# Side-chain replacements in a minibinder against a RelE/ParE family toxin

The binder covers a surface of a type II toxin-antitoxin system RelE/ParE family toxin where an exposed strand edge lies beside helices. Leucine, isoleucine and valine side chains form a hydrophobic patch there, bordered by lysines, arginines and glutamates. The binder has 65 residues, with three helices and a short strand. All structures and outcomes described here come from computation, and none from experiment.

Target sequence: MWEVKVGKDVLKRAEKLPPANRKKLLEFIRGLYVTPFPQGFDVVPVKGKKAKKFGKRGVYRVRIGDYRLIYTVNWEDRIISLVELNPRGRAYK

Starting binder sequence: MSSDFFKAMKYLDGDEDGLFSLLREAADEMDRISSSSSSSSSSDFYNFRELAKYAAKLAKRREQQ

Predicted starting complex, target first:
């Protein structure tokens, strides 16, 4: 069984999502309690400097509509942490 | 614990616009409470299950009022 933690910046960004994207994010989070890789979602690993920014544990990205959610998986403690939620097409800010 | 989480999500599903706003409010409230007892709540990570339970309480209170 997994525990899910969420960063405050993710909450702030999620607050502003369109309703369909909010529902999809909730479906994903519900799945994370069962597995770090819920079915029906396109999860890819994150590599390089961005992965180091979030520690040495596995870092993953999933598409939620026009947004990308970045999360970490702590296999030892069985904790999944939602660390960033960013617009898909805006590399920036 | 998980049944409280599903209940919260079910109630909030009917008022989807407010879900993450209530979760953010719950996080703000938890920050205020913890700063009175301890030093660094700067970790900025919150247990999502606990946030959902608190958000459900806020939503129920607002419906009853």
């Amino acid at each position: 069984m997994w525990e899910v933690k969420v960063g405050k910046d993710v909450l702030k960004r999620a607050e502003k999502l369109p309703p369909a994207n909010r529902k999809k994010l909730l479906e994903f989070i519900r799945g994370l309690y069962v597995t770090p890789f819920p079915q029906g979602f396109d999860v890819v690993p994150v590599k390089g400097k961005k992965a180091k920014k979030f520690g040495k544990r596995g870092v993953y990205r999933v598409r939620i509509g026009d947004y990308r959610l970045i999360y970490t998986v702590n296999w030892e403690d069985r904790i999944i942490s939602l660390v960033e939620l960013n617009p898909r097409g805006r590399a920036y800010k | 614990m998980s049944s409280d989480f599903f209940k919260a999500m079910k109630y909030l599903d009917g008022d989807e616009d407010g879900l993450f706003s209530l979760l953010r409010e719950a996080a703000d409230e938890m920050d205020r409470i913890s700063s009175s007892s301890s030093s660094s709540s700067s970790s900025d990570f919150y247990n999502f299950r606990e946030l959902a339970k608190y958000a459900a309480k806020l939503a129920k209170r607002r419906e009853q009022q």

Target residues are always marked as such, and all others belong to the binder. Each round modifies the best design so far and is judged against it.

## Round 1: Asp44Asn, Phe45Met, Arg49Gly

Asparagine in place of Asp44, methionine in place of Phe45 and glycine in place of Arg49 are predicted to be tolerated, without gain, so the starting design stays. On the binder's strand, Met45 keeps the ring's contacts with target Lys5, Val6, Gly7 and Ser81, losing target Val83. Gly49 trades packing against target Tyr33 for a backbone hydrogen bond, while loop position 44 still only grazes the target.

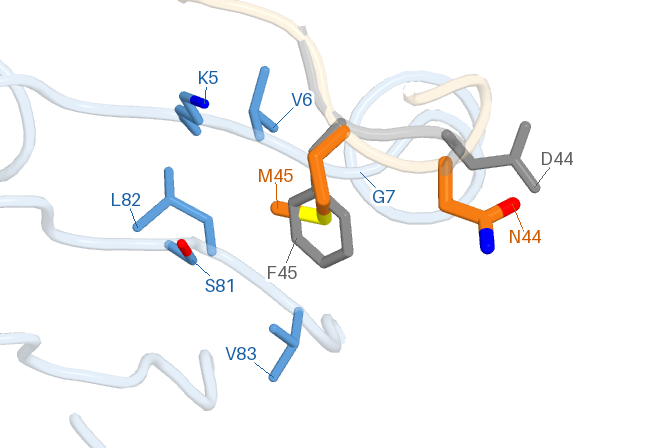
Methionine in place of Phe45 and asparagine in place of Asp44, with old side chains gray, new ones orange, and target residues including Lys5, Val6 and Ser81 blue. The close-ups each come from a single predicted structure, whose polar contacts are dashed; only those that persist from model to model count as bonds in the text.

## Round 2: Glu16Arg, Arg24Asn, Phe45Arg

With arginine in place of Glu16, asparagine in place of Arg24 and arginine in place of Phe45, predicted binding is about unchanged, and the set is not kept. Salt bridges from Glu16 to target Lys23 and from Arg24 to target Glu15 disappear. New hydrogen bonds may compensate: Asn24 reaches target Glu15 and the backbone of target Leu11, and Arg45 reaches target Ser81.

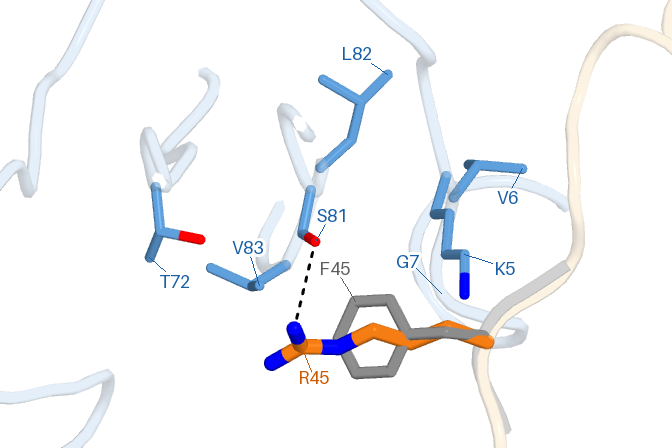
Arginine in place of Phe45, beside target Lys5, Val6, Ser81 and Val83.

## Round 3: Phe48Ile, Arg49Lys, Leu51Tyr

Isoleucine in place of Phe48, lysine in place of Arg49 and tyrosine in place of Leu51 are computed to be unfavorable. The variant cannot be placed reliably on the target. In the starting design, this part of the third helix sets Phe48 against target Val4, Val6 and Ile29, and Leu51 against target Leu11. Shrinking one side chain while enlarging the other may spoil that hydrophobic fit.

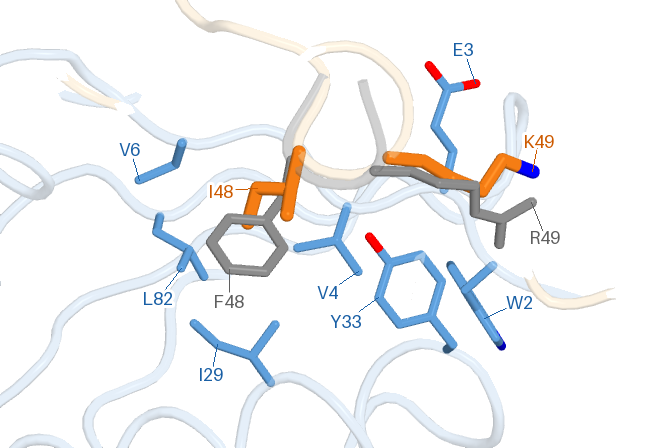
Isoleucine in place of Phe48 and lysine in place of Arg49, near target Val4, Val6, Ile29 and Tyr33.

## Round 4: Asp13Glu, Gly18Asn, Ser21Thr

Glutamate in place of Asp13, asparagine in place of Gly18 and threonine in place of Ser21 are predicted to be advantageous and are carried forward. On the first helix, Glu13 forms a salt bridge to target Arg30, plausibly because it reaches farther than aspartate. Thr21 preserves serine's hydrogen bond and packing with target Glu15, and Asn18 makes no lasting contact. The salt bridge is a likely contributor, though it is not tested alone.

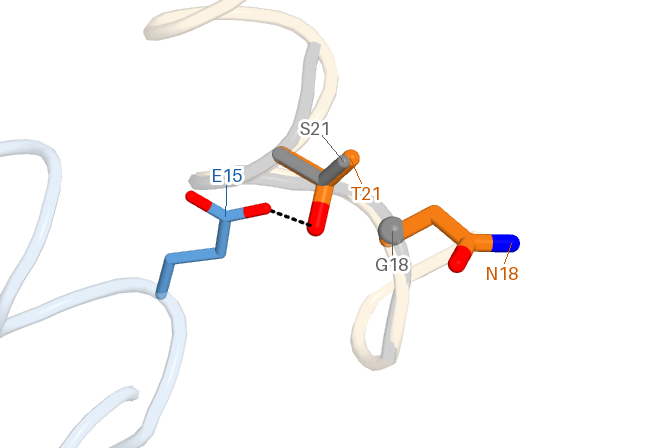
Threonine in place of Ser21 and asparagine in place of Gly18, with target Glu15.

## Round 5: Thr21Glu, Phe45Ser, Asn47Thr

A variant with glutamate in place of Thr21, serine in place of Phe45 and threonine in place of Asn47 is predicted to bind more weakly. Glu21 loses the hydrogen bond to target Glu15 and puts a like charge beside it. Small Ser45 touches only target Lys5, and Thr47 lacks asparagine's hydrogen bond to target Glu3. Any of these losses could matter.

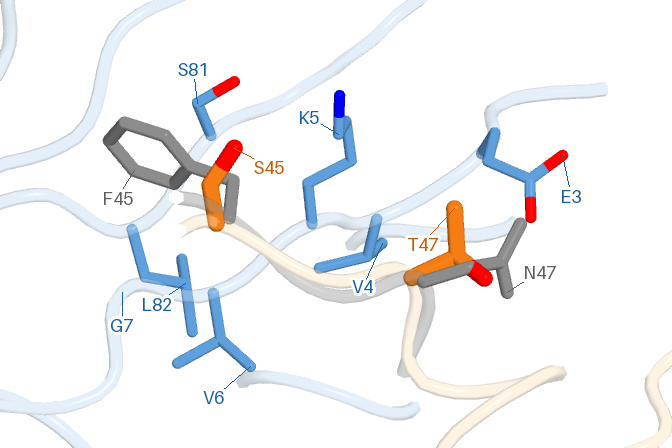
Serine in place of Phe45 and threonine in place of Asn47, along target Glu3 to Gly7.

## Round 6: Ser3Arg, Asp15Ser, Asp44Gly

Arginine in place of Ser3, serine in place of Asp15 and glycine in place of Asp44 are predicted to stabilize the complex, and all are kept. Gly44 makes a backbone-to-backbone hydrogen bond with target Lys8, perhaps because glycine's flexibility lets the strand pairing extend. Positions 3 and 15 still lack steady contacts. Elsewhere, Asn18 engages target Arg22 and the backbone of target Glu15, while Asp17 loses its salt bridge to target Arg22.

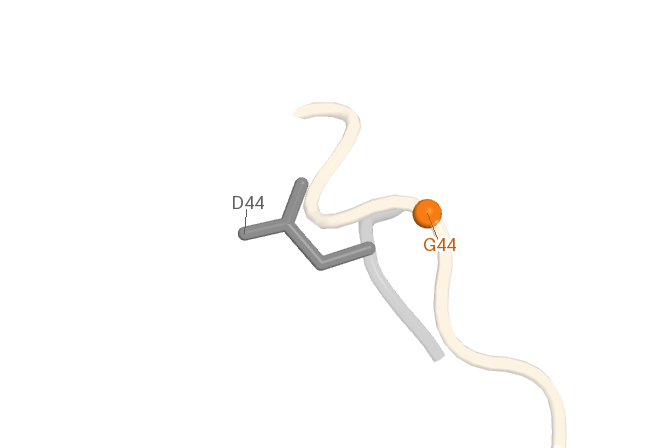
Glycine in place of Asp44, with no target residue near enough to draw.

## Round 7: Ser43Asp

With aspartate in place of Ser43, the binder is predicted to bind more tightly and becomes the best design so far. Neither residue at this loop position holds a contact with the target, so contacts do not explain the gain. Longer-range attraction to target Lys5 is one possibility.

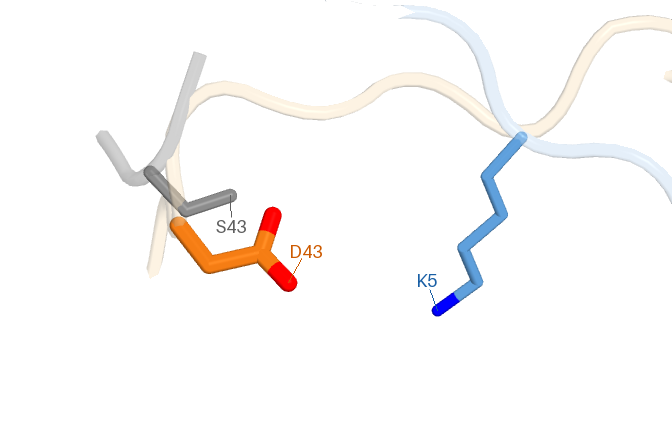
Aspartate in place of Ser43, with target Lys5.

## Round 8: Glu13Asp, Phe20Arg, Arg49Asp

Aspartate in place of Glu13, arginine in place of Phe20 and aspartate in place of Arg49 are predicted to be severely damaging. Phe20, on the second helix, nestles among target Ala14, Glu15, Arg22, Leu25 and Ile29, whereas Arg20 retains only target Glu15. A charged group probably suits this partly hydrophobic pocket poorly. Salt bridges from position 13 to target Arg30 and from position 49 to target Glu3 also vanish.

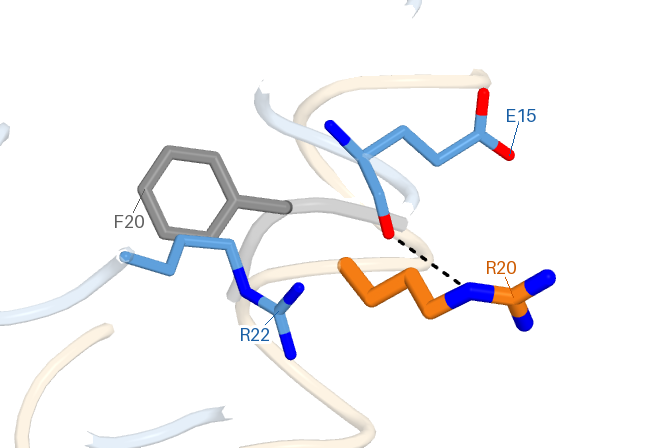
Arginine in place of Phe20, near target Glu15 and Arg22, with the old binder laid onto the new pose.

## Round 9: Arg24Gln, Asp31Tyr, Tyr46Leu

Glutamine in place of Arg24, tyrosine in place of Asp31 and leucine in place of Tyr46 are computed to be strongly unfavorable. Target Lys8 loses its salt bridges to Asp31 and Asp28, along with packing from Tyr46, although Tyr31 now rests against it. Gln24 bonds to the backbone of target Lys12 but gives up arginine's packing and its salt bridge to target Glu15. The loss of charge pairing along the second helix may explain much of the drop.

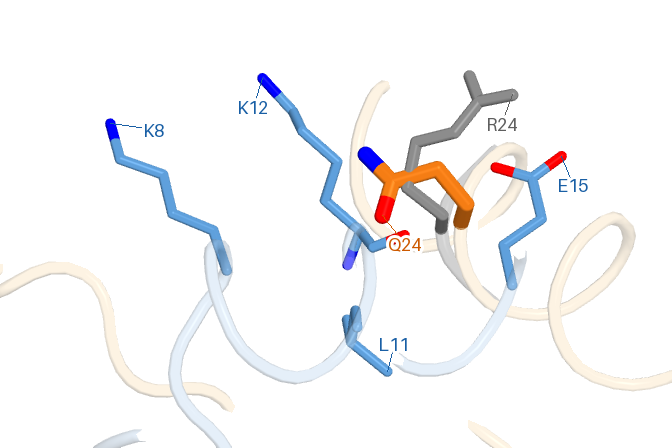
Glutamine in place of Arg24, among target Lys8, Leu11, Lys12 and Glu15.

## Round 10: Thr21His, Phe48Ile, Leu51Trp

Histidine in place of Thr21, isoleucine in place of Phe48 and tryptophan in place of Leu51 are predicted to destabilize the complex greatly. His21 maintains the contacts with target Glu15. Ile48 keeps its backbone hydrogen bond to target Val4 but no longer packs against it, and Trp51 loses leucine's contact with target Leu11. Poorer hydrophobic packing is a plausible cause, though histidine may contribute.

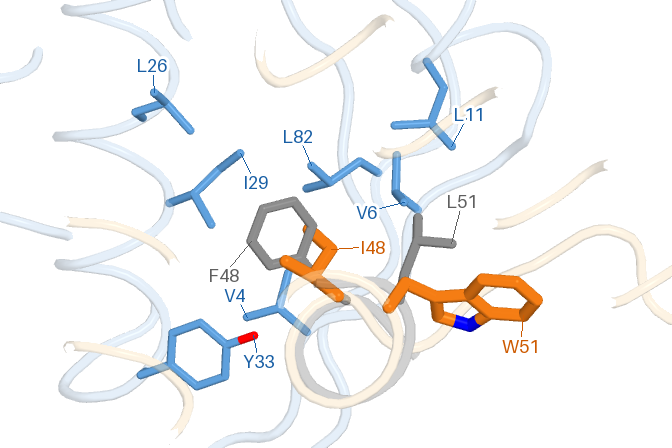
Isoleucine in place of Phe48 and tryptophan in place of Leu51, with target Val4, Val6, Leu11 and Ile29.

## Round 11: Ser39Glu, Phe45Leu, Ala59Leu

Glutamate in place of Ser39, leucine in place of Phe45 and leucine in place of Ala59 are computed to be favorable and join the best design so far. Leu45 covers only target Lys5 and Val6, less than the ring does, and Glu39 and Leu59 have no steady target partner. Leu19 gains packing against target Leu26, but the contacts offer no clear explanation for the improvement.

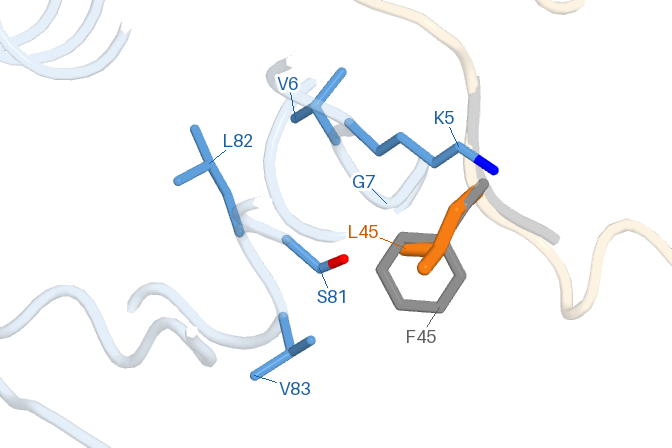
Leucine in place of Phe45, beside target Lys5, Val6, Ser81 and Val83.

## Round 12: Ser34Ala, Glu50Asp, Lys60Ala

Alanine in place of Ser34, aspartate in place of Glu50 and alanine in place of Lys60 are predicted to be tolerated, but bring no gain and are not kept. None of these loop and third-helix positions engages the target before or after. Arg49 loses its backbone hydrogen bond to target Tyr33 at no evident cost.

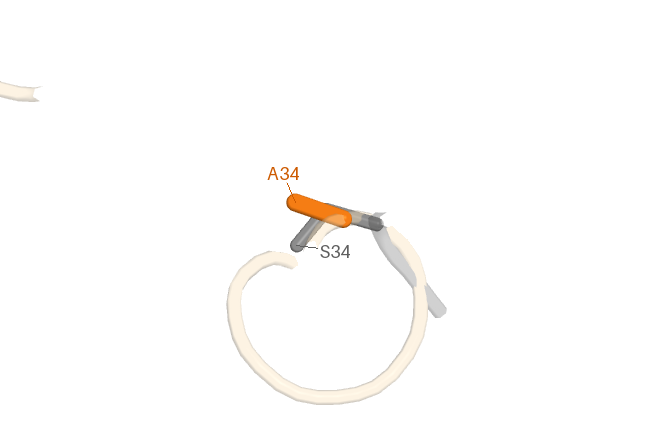
Alanine in place of Ser34, with no target residue close enough to show.

## Round 13: Arg49Glu

Glutamate in place of Arg49 is computed to be neutral, leaving the best design so far unchanged. Reversing the charge removes the salt bridge to target Glu3, while the backbone hydrogen bond to target Tyr33 survives. Because this replacement stands alone, it suggests that the salt bridge adds little.

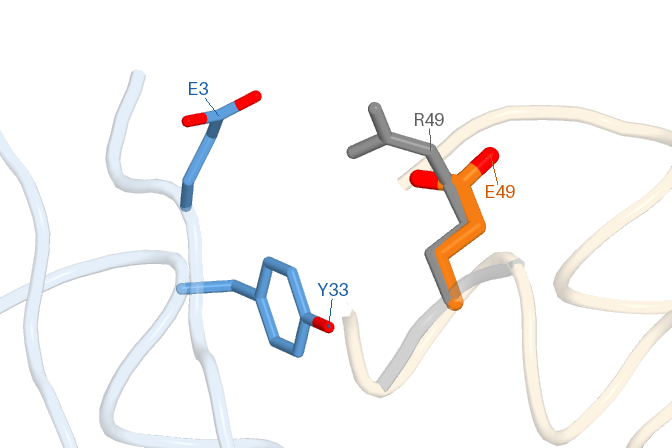
Glutamate in place of Arg49, with target Glu3 and Tyr33.

## Round 14: Ser34Ala, Ser37Arg, Gln64Ala

Alanine in place of Ser34, arginine in place of Ser37 and alanine in place of Gln64 are predicted to be highly damaging. No dependable binding arrangement emerges, and the old contacts do not say why, since none of these positions holds the target. Ala34 is tolerated in round 12, which casts suspicion on the other replacements or on the combination.

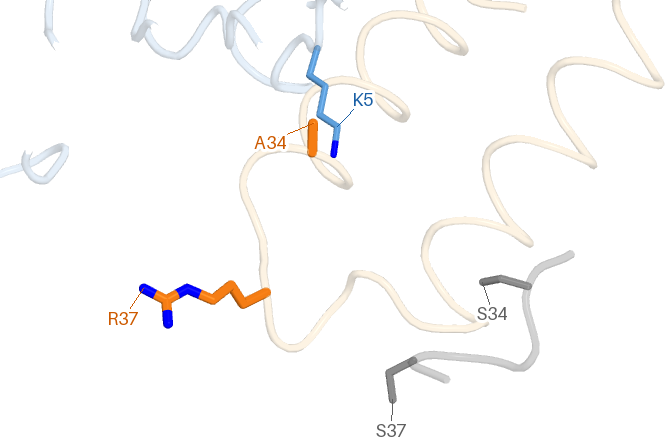
Alanine in place of Ser34 and arginine in place of Ser37, with target Lys5, after laying the variant onto the earlier design's pose.

## Round 15: Glu13Asp, Leu19Val, Asp31Asn

The binder with aspartate in place of Glu13, valine in place of Leu19 and asparagine in place of Asp31 is predicted to bind more weakly. Shorter Asp13 loses target Leu26 and Arg30, and uncharged Asn31 merely brushes target Lys8. Val19 still lies against target Leu26. The missing salt bridges are a likely cause, pointing to reach at position 13 and charge at position 31.

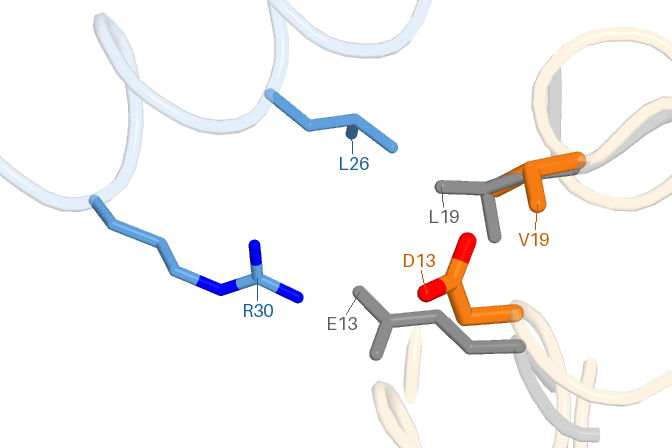
Aspartate in place of Glu13 and valine in place of Leu19, near target Leu26 and Arg30.

## Round 16: Phe5Ile, Asp31Phe, Phe48Lys

Isoleucine in place of Phe5, phenylalanine in place of Asp31 and lysine in place of Phe48 are computed to be very unfavorable. The variant's position on the target is too uncertain to assign contacts. In the previous arrangement, Lys48 would bring a charge against target Val4, Val6 and Ile29, and Phe31 could not form a salt bridge with target Lys8. The ring that position 5 lays against target Tyr33 is also gone.

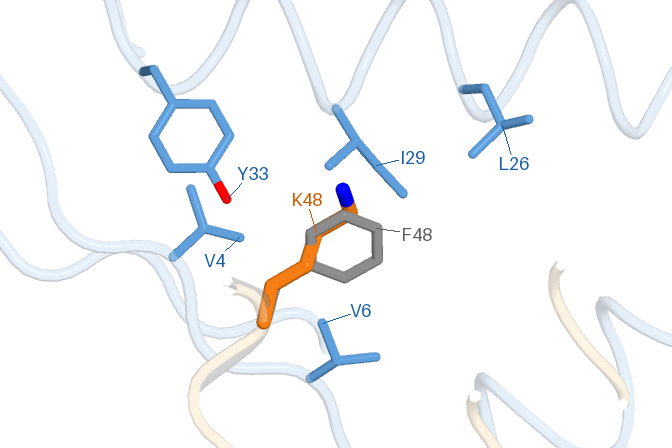
Lysine in place of Phe48, with target Val4, Val6, Leu26, Ile29 and Tyr33.

## Round 17: Asn18Leu, Leu23Pro, Asp31Glu

Leucine in place of Asn18, proline in place of Leu23 and glutamate in place of Asp31 are predicted to destabilize the complex severely, leaving no trustworthy placement. Leucine cannot reproduce the side-chain hydrogen bonding of Asn18, which engages target Glu15 and Arg22. Proline may distort the second helix where Leu23 meets target Leu11. Glu31 preserves the charge, and its own effect is unknown.

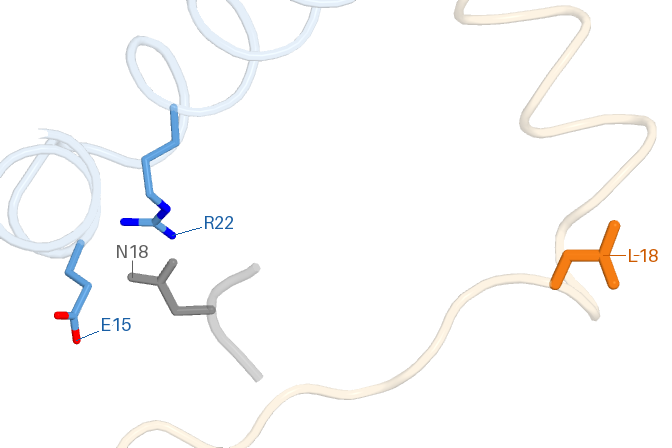
Leucine in place of Asn18, near target Glu15 and Arg22, with the variant laid onto the earlier design's pose.

## Round 18: Ile33Arg

Arginine in place of Ile33 is predicted to be tolerated, without benefit, and is not carried forward. This second-helix position has no persistent target contact with either side chain, which may be why it accepts such different chemistry.

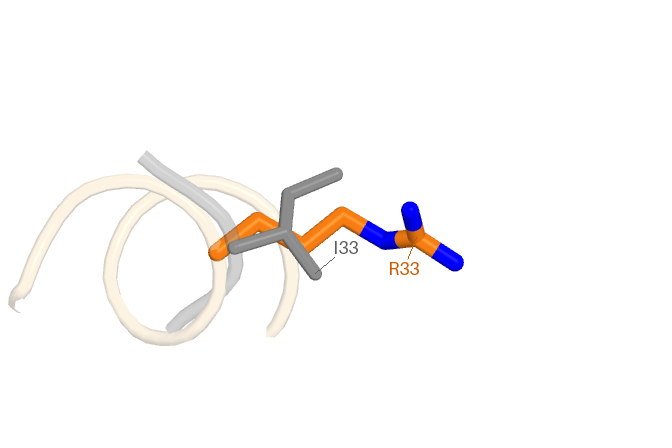
Arginine in place of Ile33, with no target residue within drawing range.

## Round 19: Met1Glu, Thr21His, Arg49Pro

Glutamate in place of Met1, histidine in place of Thr21 and proline in place of Arg49 are predicted to be strongly damaging. Glu1 loses methionine's packing against target Arg30, while His21 still bonds to target Glu15. Pro49 touches target Tyr33 but loses the backbone hydrogen bond to it and the salt bridge to target Glu3. Those losses are separately tolerated in rounds 12 and 13, so proline's rigidity or the other replacements may matter more.

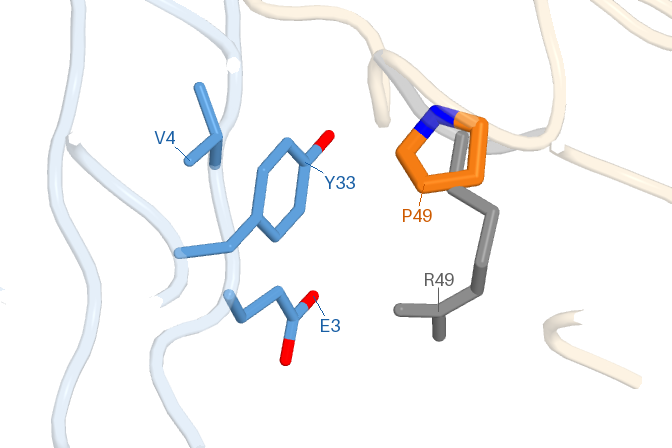
Proline in place of Arg49, beside target Glu3, Val4 and Tyr33.

## The resulting design

The best design overall combines the replacements of rounds 4, 6, 7 and 11. It is predicted to bind far more tightly than the starting design, with a confidently modelled interface.

Final binder sequence: MSRDFFKAMKYLEGSEDNLFTLLREAADEMDRISSSSSESSSDGLYNFRELAKYAAKLLKRREQQ

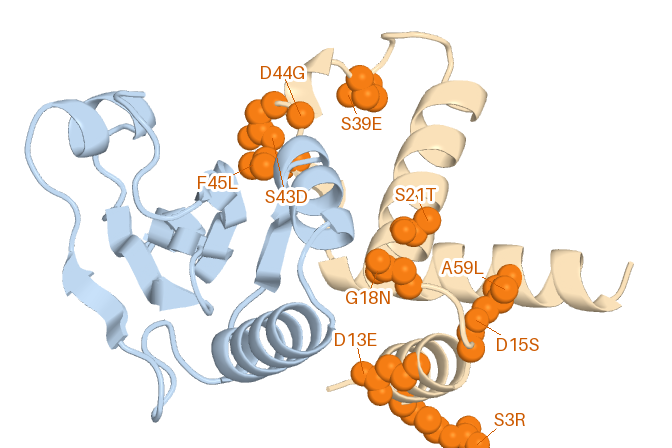
The final complex, with the target pale blue, the binder pale orange and side chains that differ from the start as orange spheres.

## What this target wants from a binder

The predictions favor a hydrophobic center: Phe20 between the target's helices, Phe48 against target Val4, Val6 and Ile29, and leucines at positions 23 and 51. Beside it, the backbones of Tyr46 and Phe48 pair with the target's strand edge, preceded by a loop where aspartate is favored at position 43 and glycine appears helpful at 44. Position 45 need not be aromatic, although serine may be too small.

At the rim, the favored designs complement the target's charges: Glu13 for target Arg30, Asp28 and Asp31 for target Lys8, and Arg24 for target Glu15, though asparagine at 24 is tolerated in one combination. Asn18 and a small hydroxyl side chain at 21 add hydrogen bonds. Positions 33 and 49 each accept a change of charge.

The predictions disfavor variants that put a charge at 20 or 48, isoleucine at 48 with a bulky ring at 51, a larger side chain at 21, or proline in the contacting helices, as well as those that shorten Glu13 or replace Asp31. Most of these preferences are inferred from grouped replacements, so each residue's share remains uncertain.